The target was an eRF1 domain-containing protein.

Target sequence: MDLVRIIGENRSERLVILGDKELAPRLGESLPPHLKDRLVGVQSVHQPRELGEMLELALPHFLRAEVREDVDLLSRLKEGVMRGGPATIGEEEVRAMFEQGRVETLILHPRDGDVARAEMHNQLVLIAQDYRTEVAFVDEPGVLDETDGVGALLRW

Starting nanobody: EVQLVESGGGLVQAGDSLRLSCTASGRTSGSIFMAWFRQAPGKEREFVSVIFLERGRTDYADSVRGRFSISADSAKNTVYLQMNSLKPEDTAVYYCAVLELVKDETTGEYLILVHWGQGTQVTVSS

Structure prediction before any mutation:
């Protein structure tokens, strides 16, 4: 079994198991902890299906996990800002943190119909690329709702 | 370890064209296809297009069929999304994804793994 060799080197990957209604859950429970942490769904299928059909069955599990991760990012941002931790909100503050090399993750909240915000966000993405910083576009409600839609988690 | 580098997003006018690219690097053993998804503000992330790398078969969401075209350059591990006749409704953050399929030969179960890109913002103004 080469699952650890194939999967274990990429911690950002998410995993769905498809198979027998009884065996697939047992496989999920038997995974090593680092693979179990990536497991976002177990989907039963009655018989072998074409690859496209299996992917259609897996996709909702992946998409729900993405929403959960976005909510977690917004919670971390809120807690950091409220408790004086390594986080900031606002375009000017985030630009200043980039200049100091402190930005770990740039968090952007798009707004429908707001062209000026979209252009500002695109500029920040280019800056993040220059600093090799992670970028997350989040659409979930949270701490950025009544802001310019810009936040950052900081290295320090 | 799979790393995805997306590029090509920006601001364009309705009717314009734009080309997105996504380069995958690192280990992709078991990779079967690359896909594009998008998420407009206030909406759920939706499928846009997929290419099955081994045979080059493609598929598209109905809303983009005939306007968007996905292609791959296997020598560069890069997938492109050519977006023509853009409409304001195409405004979204576009995400590249690499999906891998692994079969457990002992149990016969399938494992599907996804790695998402960070996204690139496309804005289409009227």

All structures and binding effects described here were predicted by computer, not measured.

The first round tried Y110F in the binder's CDR3 (numbered sequentially), and the predicted binding outlook was neutral. Phenylalanine kept the backbone hydrogen bond to target L18 but lost contact with target M54, suggesting that the tyrosine hydroxyl contributed little. The starting nanobody remained the working design.

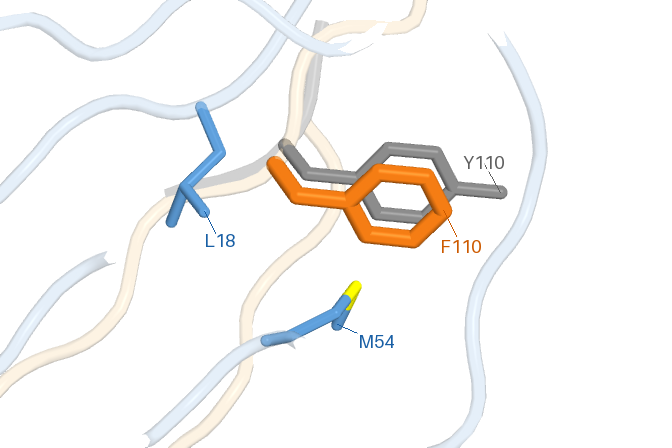
Y110F beside target L18 and M54, with the old side chain gray, the new one orange and target residues blue. The close-ups each come from a single predicted structure, whose polar contacts are dashed; only those that persist from model to model count as bonds in the text.

Once I112R/L113F was made, the modelled interaction was severely undermined, and the binder could not be placed reliably. Binder I112 had nestled among target L18, M54, L55 and F62, while L113 met target I7 and L15. A charge in that greasy pocket was the likelier problem, though the swaps were not separated.

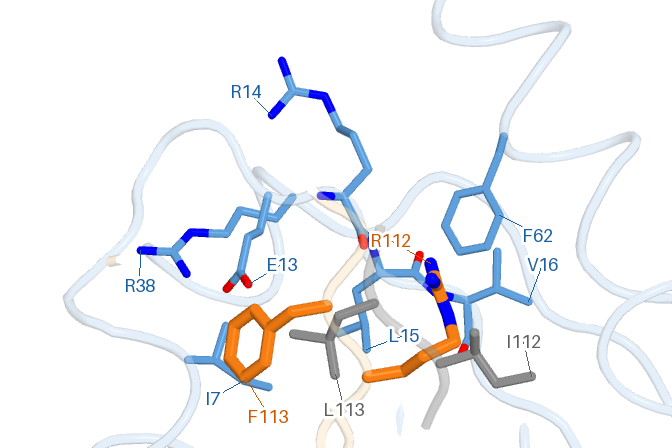
I112R/L113F laid onto the earlier pose, near target I7, L15, V16 and F62.

Bearing I32W/F33V in CDR1, the binder was predicted to bind about as strongly as before. Position 32 made no steady contact either way. The smaller V33 kept target L55 but lost L51, while binder L99 also reached L55, perhaps compensating. Neither swap was kept.

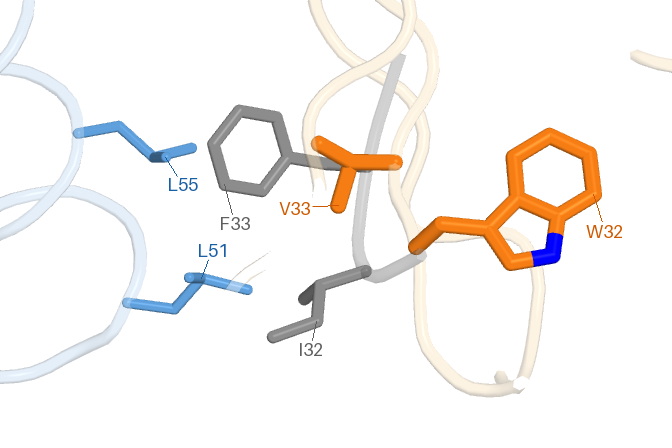
I32W/F33V with target L51 and L55.

For F33Y/L111I, the computed outlook was positive, and this became the working design. Y33 held target L51 and left L55 to binder L99, while I111 kept target L3 and L15 but lost I17. Binder F52 also left target L51. These contacts did not explain the gain, and neither swap could be credited alone.

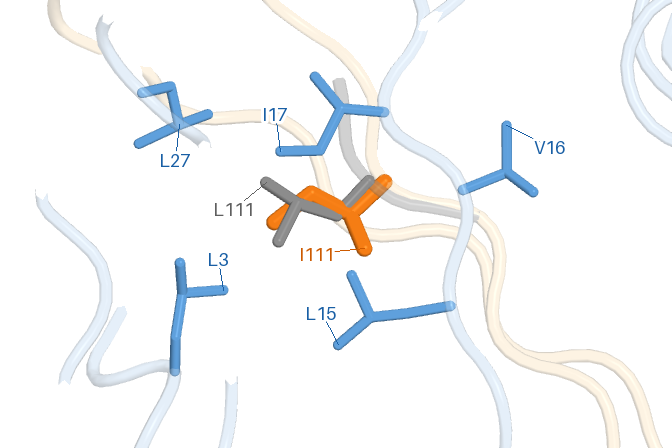
L111I among target L3, L15, I17 and L27.

With I112L/V114H in place, the predicted interaction weakened. The backbone hydrogen bonds to target V16 and R14 survived, and histidine still touched target F62. Leucine, however, lost target L18 and M54, so isoleucine's branching may have fitted the pocket better, although the histidine could have shared the blame.

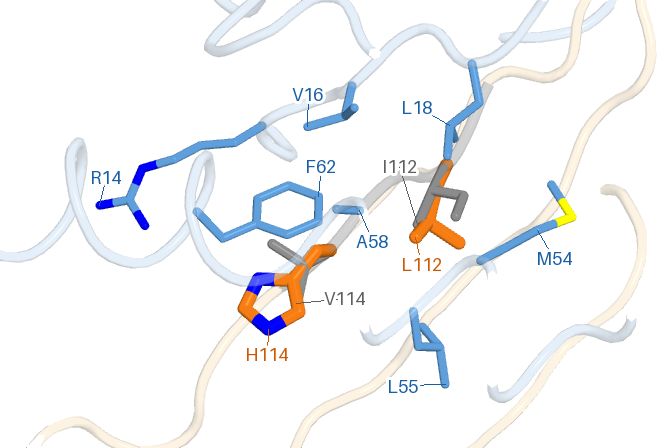
I112L/V114H with target R14, V16, L18, M54 and F62.

Carrying Y110P, the binder was expected to bind less strongly. Proline retained the backbone bond to target L18 and the contact with target M54, and even added packing against L18. Nearby, binder I112 traded target M54 for A58. The contacts gave no clear cause, but proline's rigid ring may have strained a segment paired with a target strand.

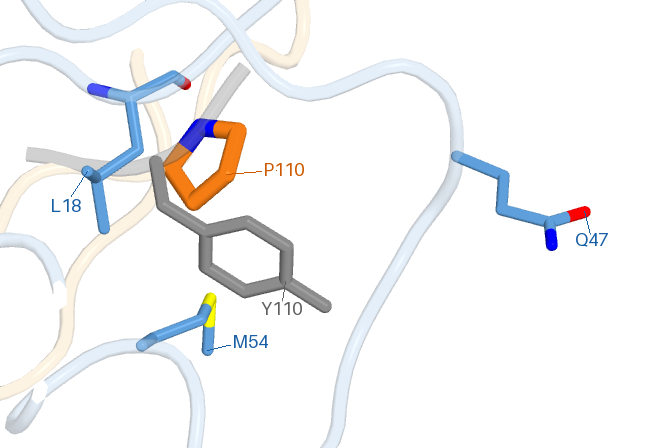
Y110P with target L18, Q47 and M54.

The modelled outlook for G108F was neutral, and it was not kept. Neither residue touched the target steadily from this CDR3 position, so the ring apparently had nothing to rest on. Binder L101 lost target M54 and H115 lost its hydrogen bond to target S12, at no evident cost.

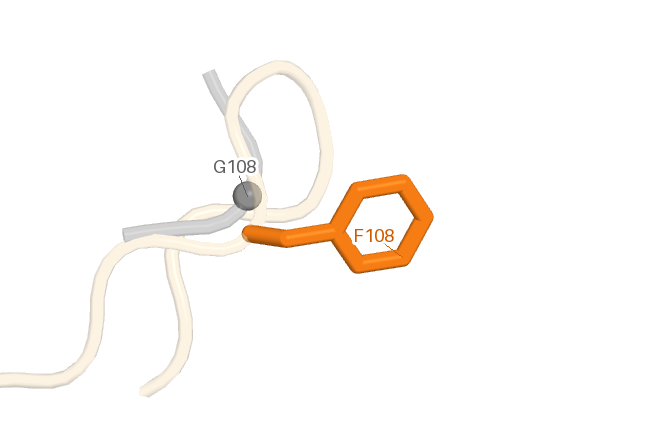
G108F, with no target residue close enough to draw.

Once Y33G/D59N was introduced, the computed interaction was undermined. Glycine gave up the tyrosine's contact with target L51, and position 59, in CDR2, had no steady contact before or after. Binder I32 and F52 moved onto L51, but perhaps could not replace a side chain at 33. Farther away, binder Q121 lost target F137.

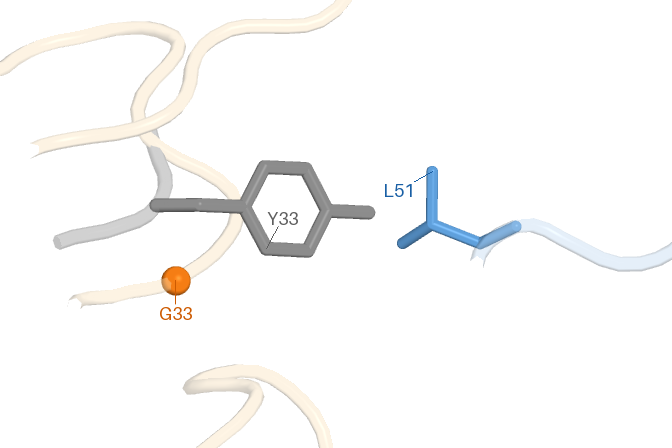
Y33G beside target L51.

With I111E/V114A, the binder was predicted to bind far less strongly, and no dependable binding arrangement emerged. I111 had lain against target L3 and L15, and V114 against target F62. Burying a carboxylate among leucines is costly, which made glutamate the main suspect.

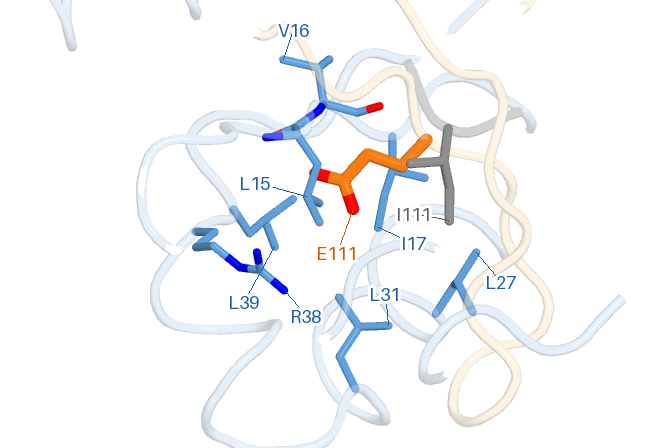
I111E laid onto the earlier pose, near target L15, I17 and L27.

L99F, in CDR3, had a positive predicted outlook and joined the working design. Leucine had reached only target L55, whereas phenylalanine spanned L55, L59 and F62 along one helical face. Binder Y33 also gained target L55 and a hydrogen bond to the backbone of target G52. The larger ring probably covered this hydrophobic surface more fully.

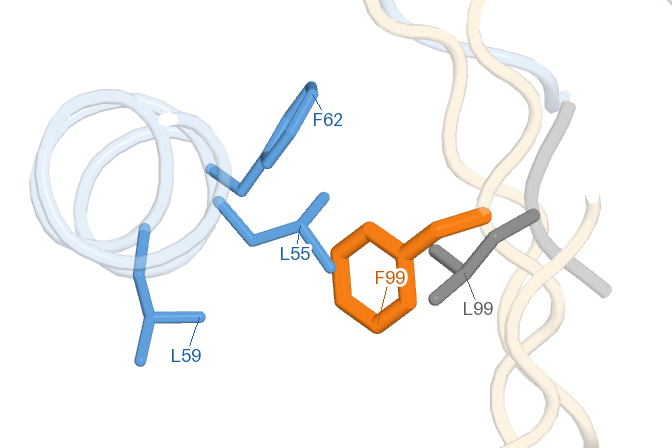
L99F with target L55, L59 and F62.

After V102S, the modelled interaction was essentially preserved. Valine had packed against target M1 and I6, whereas serine only grazed I6, so this CDR3 contact seemed to carry little weight. The working design kept its valine.

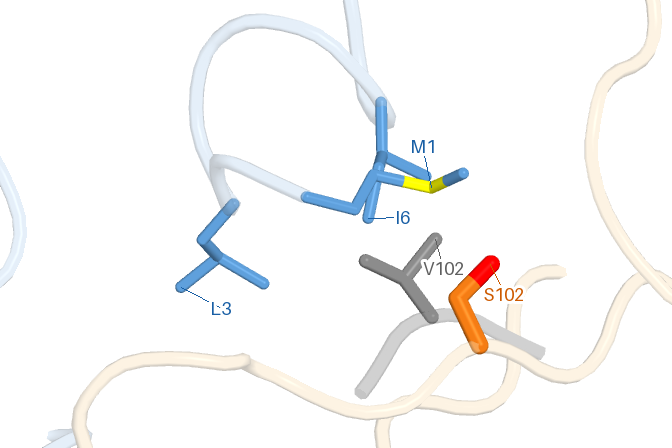
V102S near target M1, L3 and I6.

Bearing V102T instead, the binder again had roughly unchanged predicted strength, and the swap was left behind. Threonine, valine's polar look-alike, merely brushed target M1. Binder Y33 also lost its bond to target G52, hinting that this bond was dispensable.

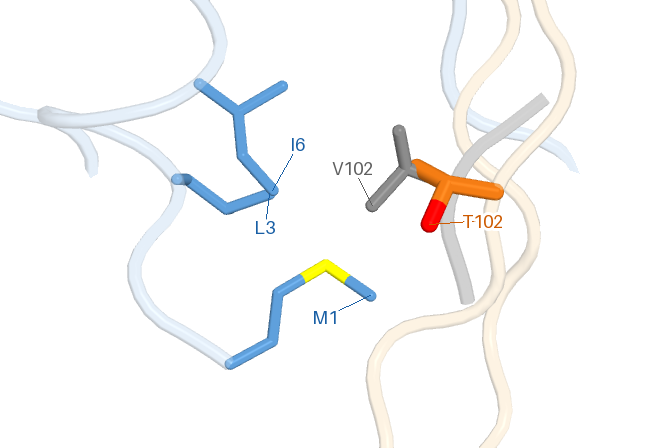
V102T near target M1, L3 and I6.

The computed outlook for F99Y/I112L was strongly negative. Tyrosine kept target L55 but lost L59 and F62, and leucine lost target L18, M54 and A58. A hydroxyl may have been unwelcome on this nonpolar face, but both swaps thinned the packing on the same helix, and their shares could not be separated.

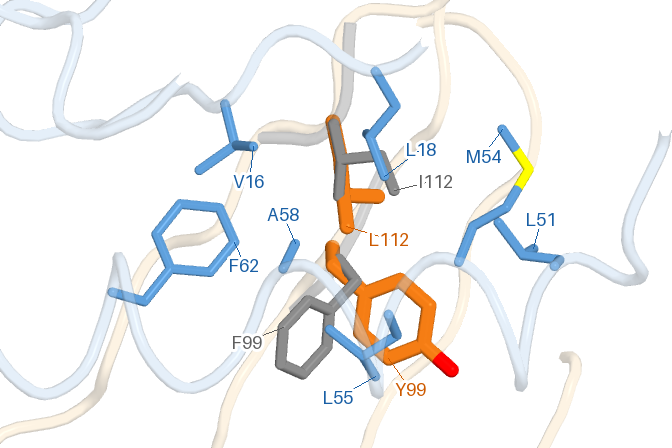
F99Y/I112L with target L18, M54, L55, A58 and F62.

Once E109K was made, the predicted interaction was weaker. This CDR3 glutamate had lain along target G19, L23, A24 and L27 and hydrogen-bonded to the backbone of target D20. Lysine kept only the leucines, and its positive charge may have suited the site poorly.

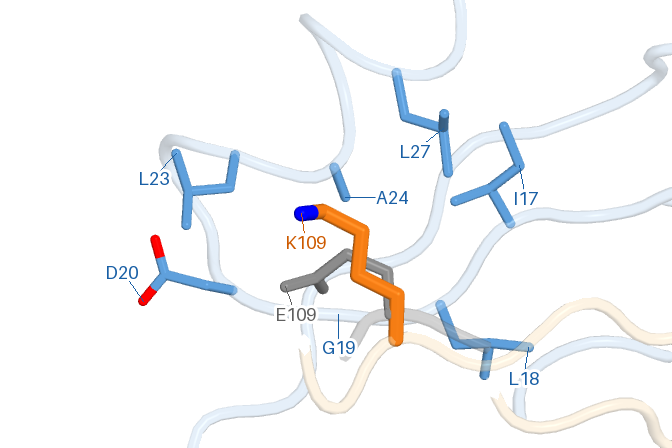
E109K with target G19, D20, L23, A24 and L27.

Given Y110F again, now on the updated working design, the binder was expected to bind about as well as before. This time both the backbone bond to target L18 and the packing on target M54 remained. The hydroxyl again looked optional, and tyrosine stayed.

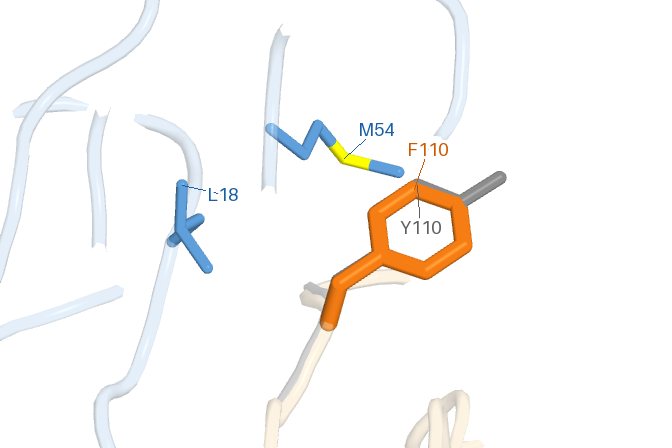
Y110F with target L18 and M54.

For E109V, the predicted outlook was positive, and the swap was carried forward. Valine touched only target L23, giving up the bond to target D20, while binder Q121 gained a hydrogen bond to target N122. Given the lysine result, removing charge beside a leucine patch may have helped, as may valine's preference for an extended backbone.

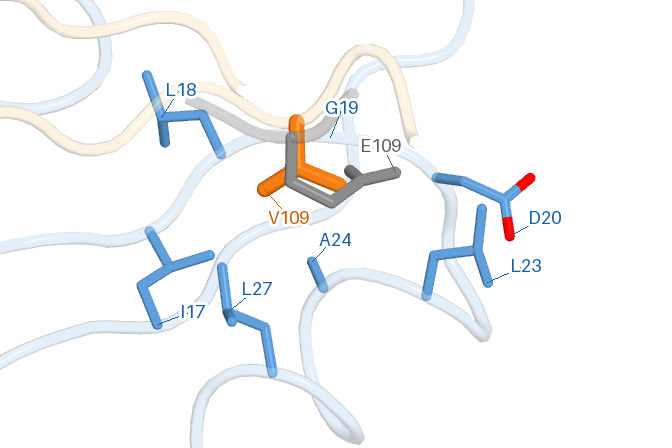
E109V with target G19, D20, L23, A24 and L27.

With V114A alone, the modelled interaction was preserved, and the swap was not adopted. Alanine kept the backbone bond to target R14 and still reached target F62. Although the background had changed, this tolerance pointed to I111E as the cause of the earlier I111E/V114A collapse.

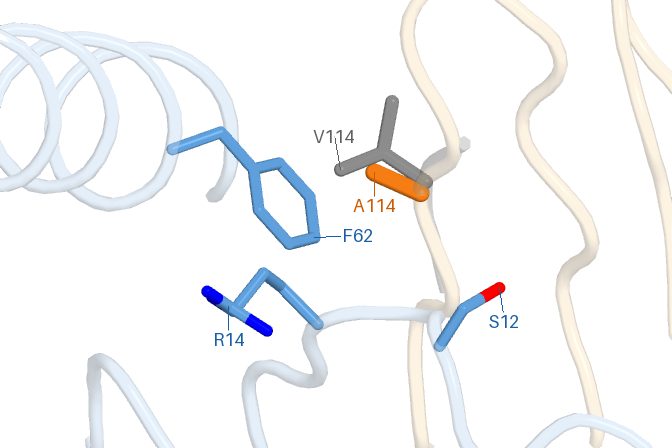
V114A with target S12, R14 and F62.

Bearing Y110L/I111K, the binder was predicted to bind far more weakly, and its position on the target became uncertain. Y110 had covered target L51 and M54, and I111 had sat among target L3, I7, L15 and L27. As with glutamate, a charge at 111 probably disrupted that cluster, though losing the ring at 110 may have contributed.

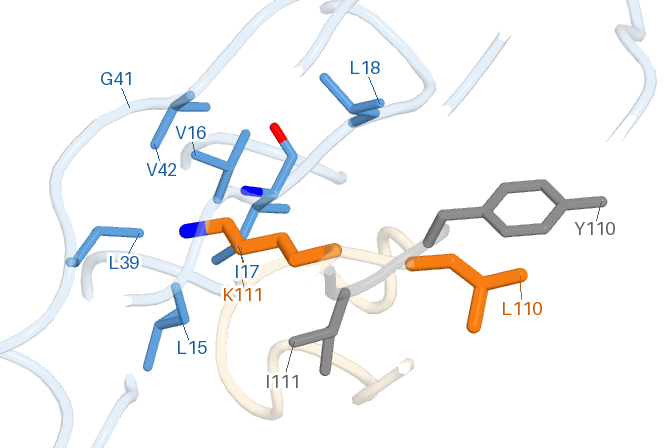
Y110L/I111K laid onto the earlier pose, near target L15, V16, I17 and L18.

The best design overall carried F33Y/L99F/E109V/L111I. It was predicted to be far better than the start, with a confidently modelled interface.

Its sequence: EVQLVESGGGLVQAGDSLRLSCTASGRTSGSIYMAWFRQAPGKEREFVSVIFLERGRTDYADSVRGRFSISADSAKNTVYLQMNSLKPEDTAVYYCAVFELVKDETTGVYIILVHWGQGTQVTVSS

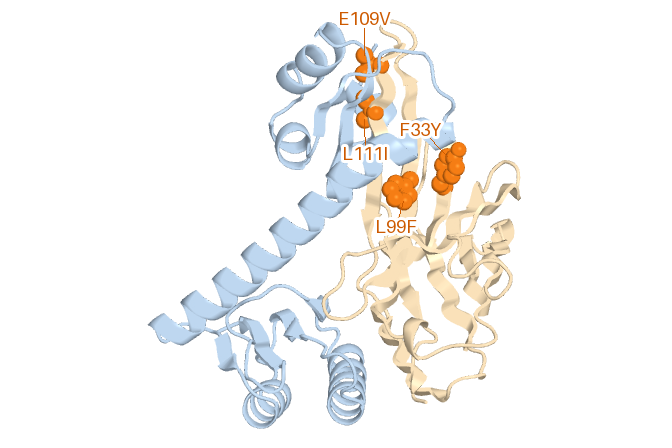
The final complex, with the target pale blue, the binder pale orange and the changed side chains as orange spheres.

The predictions favored a CDR3 that paired like a strand with the target, binder 110, 112 and 114 bonding through their backbones to target L18, V16 and R14. Around that pairing they favored nonpolar side chains: isoleucine at 111 toward target L3 and L15, isoleucine at 112 between strand and helix, phenylalanine at 99 across target L55, L59 and F62, and valine at 109 beside target L23. Either tyrosine or phenylalanine served at 110. Tyrosine at 33 covered target L51 and L55, though its benefit was never separated from that of L111I. Framework contacts, including binder W116 on target L63 and E66, extended the interface but went untested.

Binder positions 102, 108 and 114 each tolerated the single swaps tried. The predictions argued against proline at 110 and lysine at 109 and, on the evidence of paired swaps only, against charge at 111 or 112, leucine at 112, tyrosine at 99 and glycine at 33.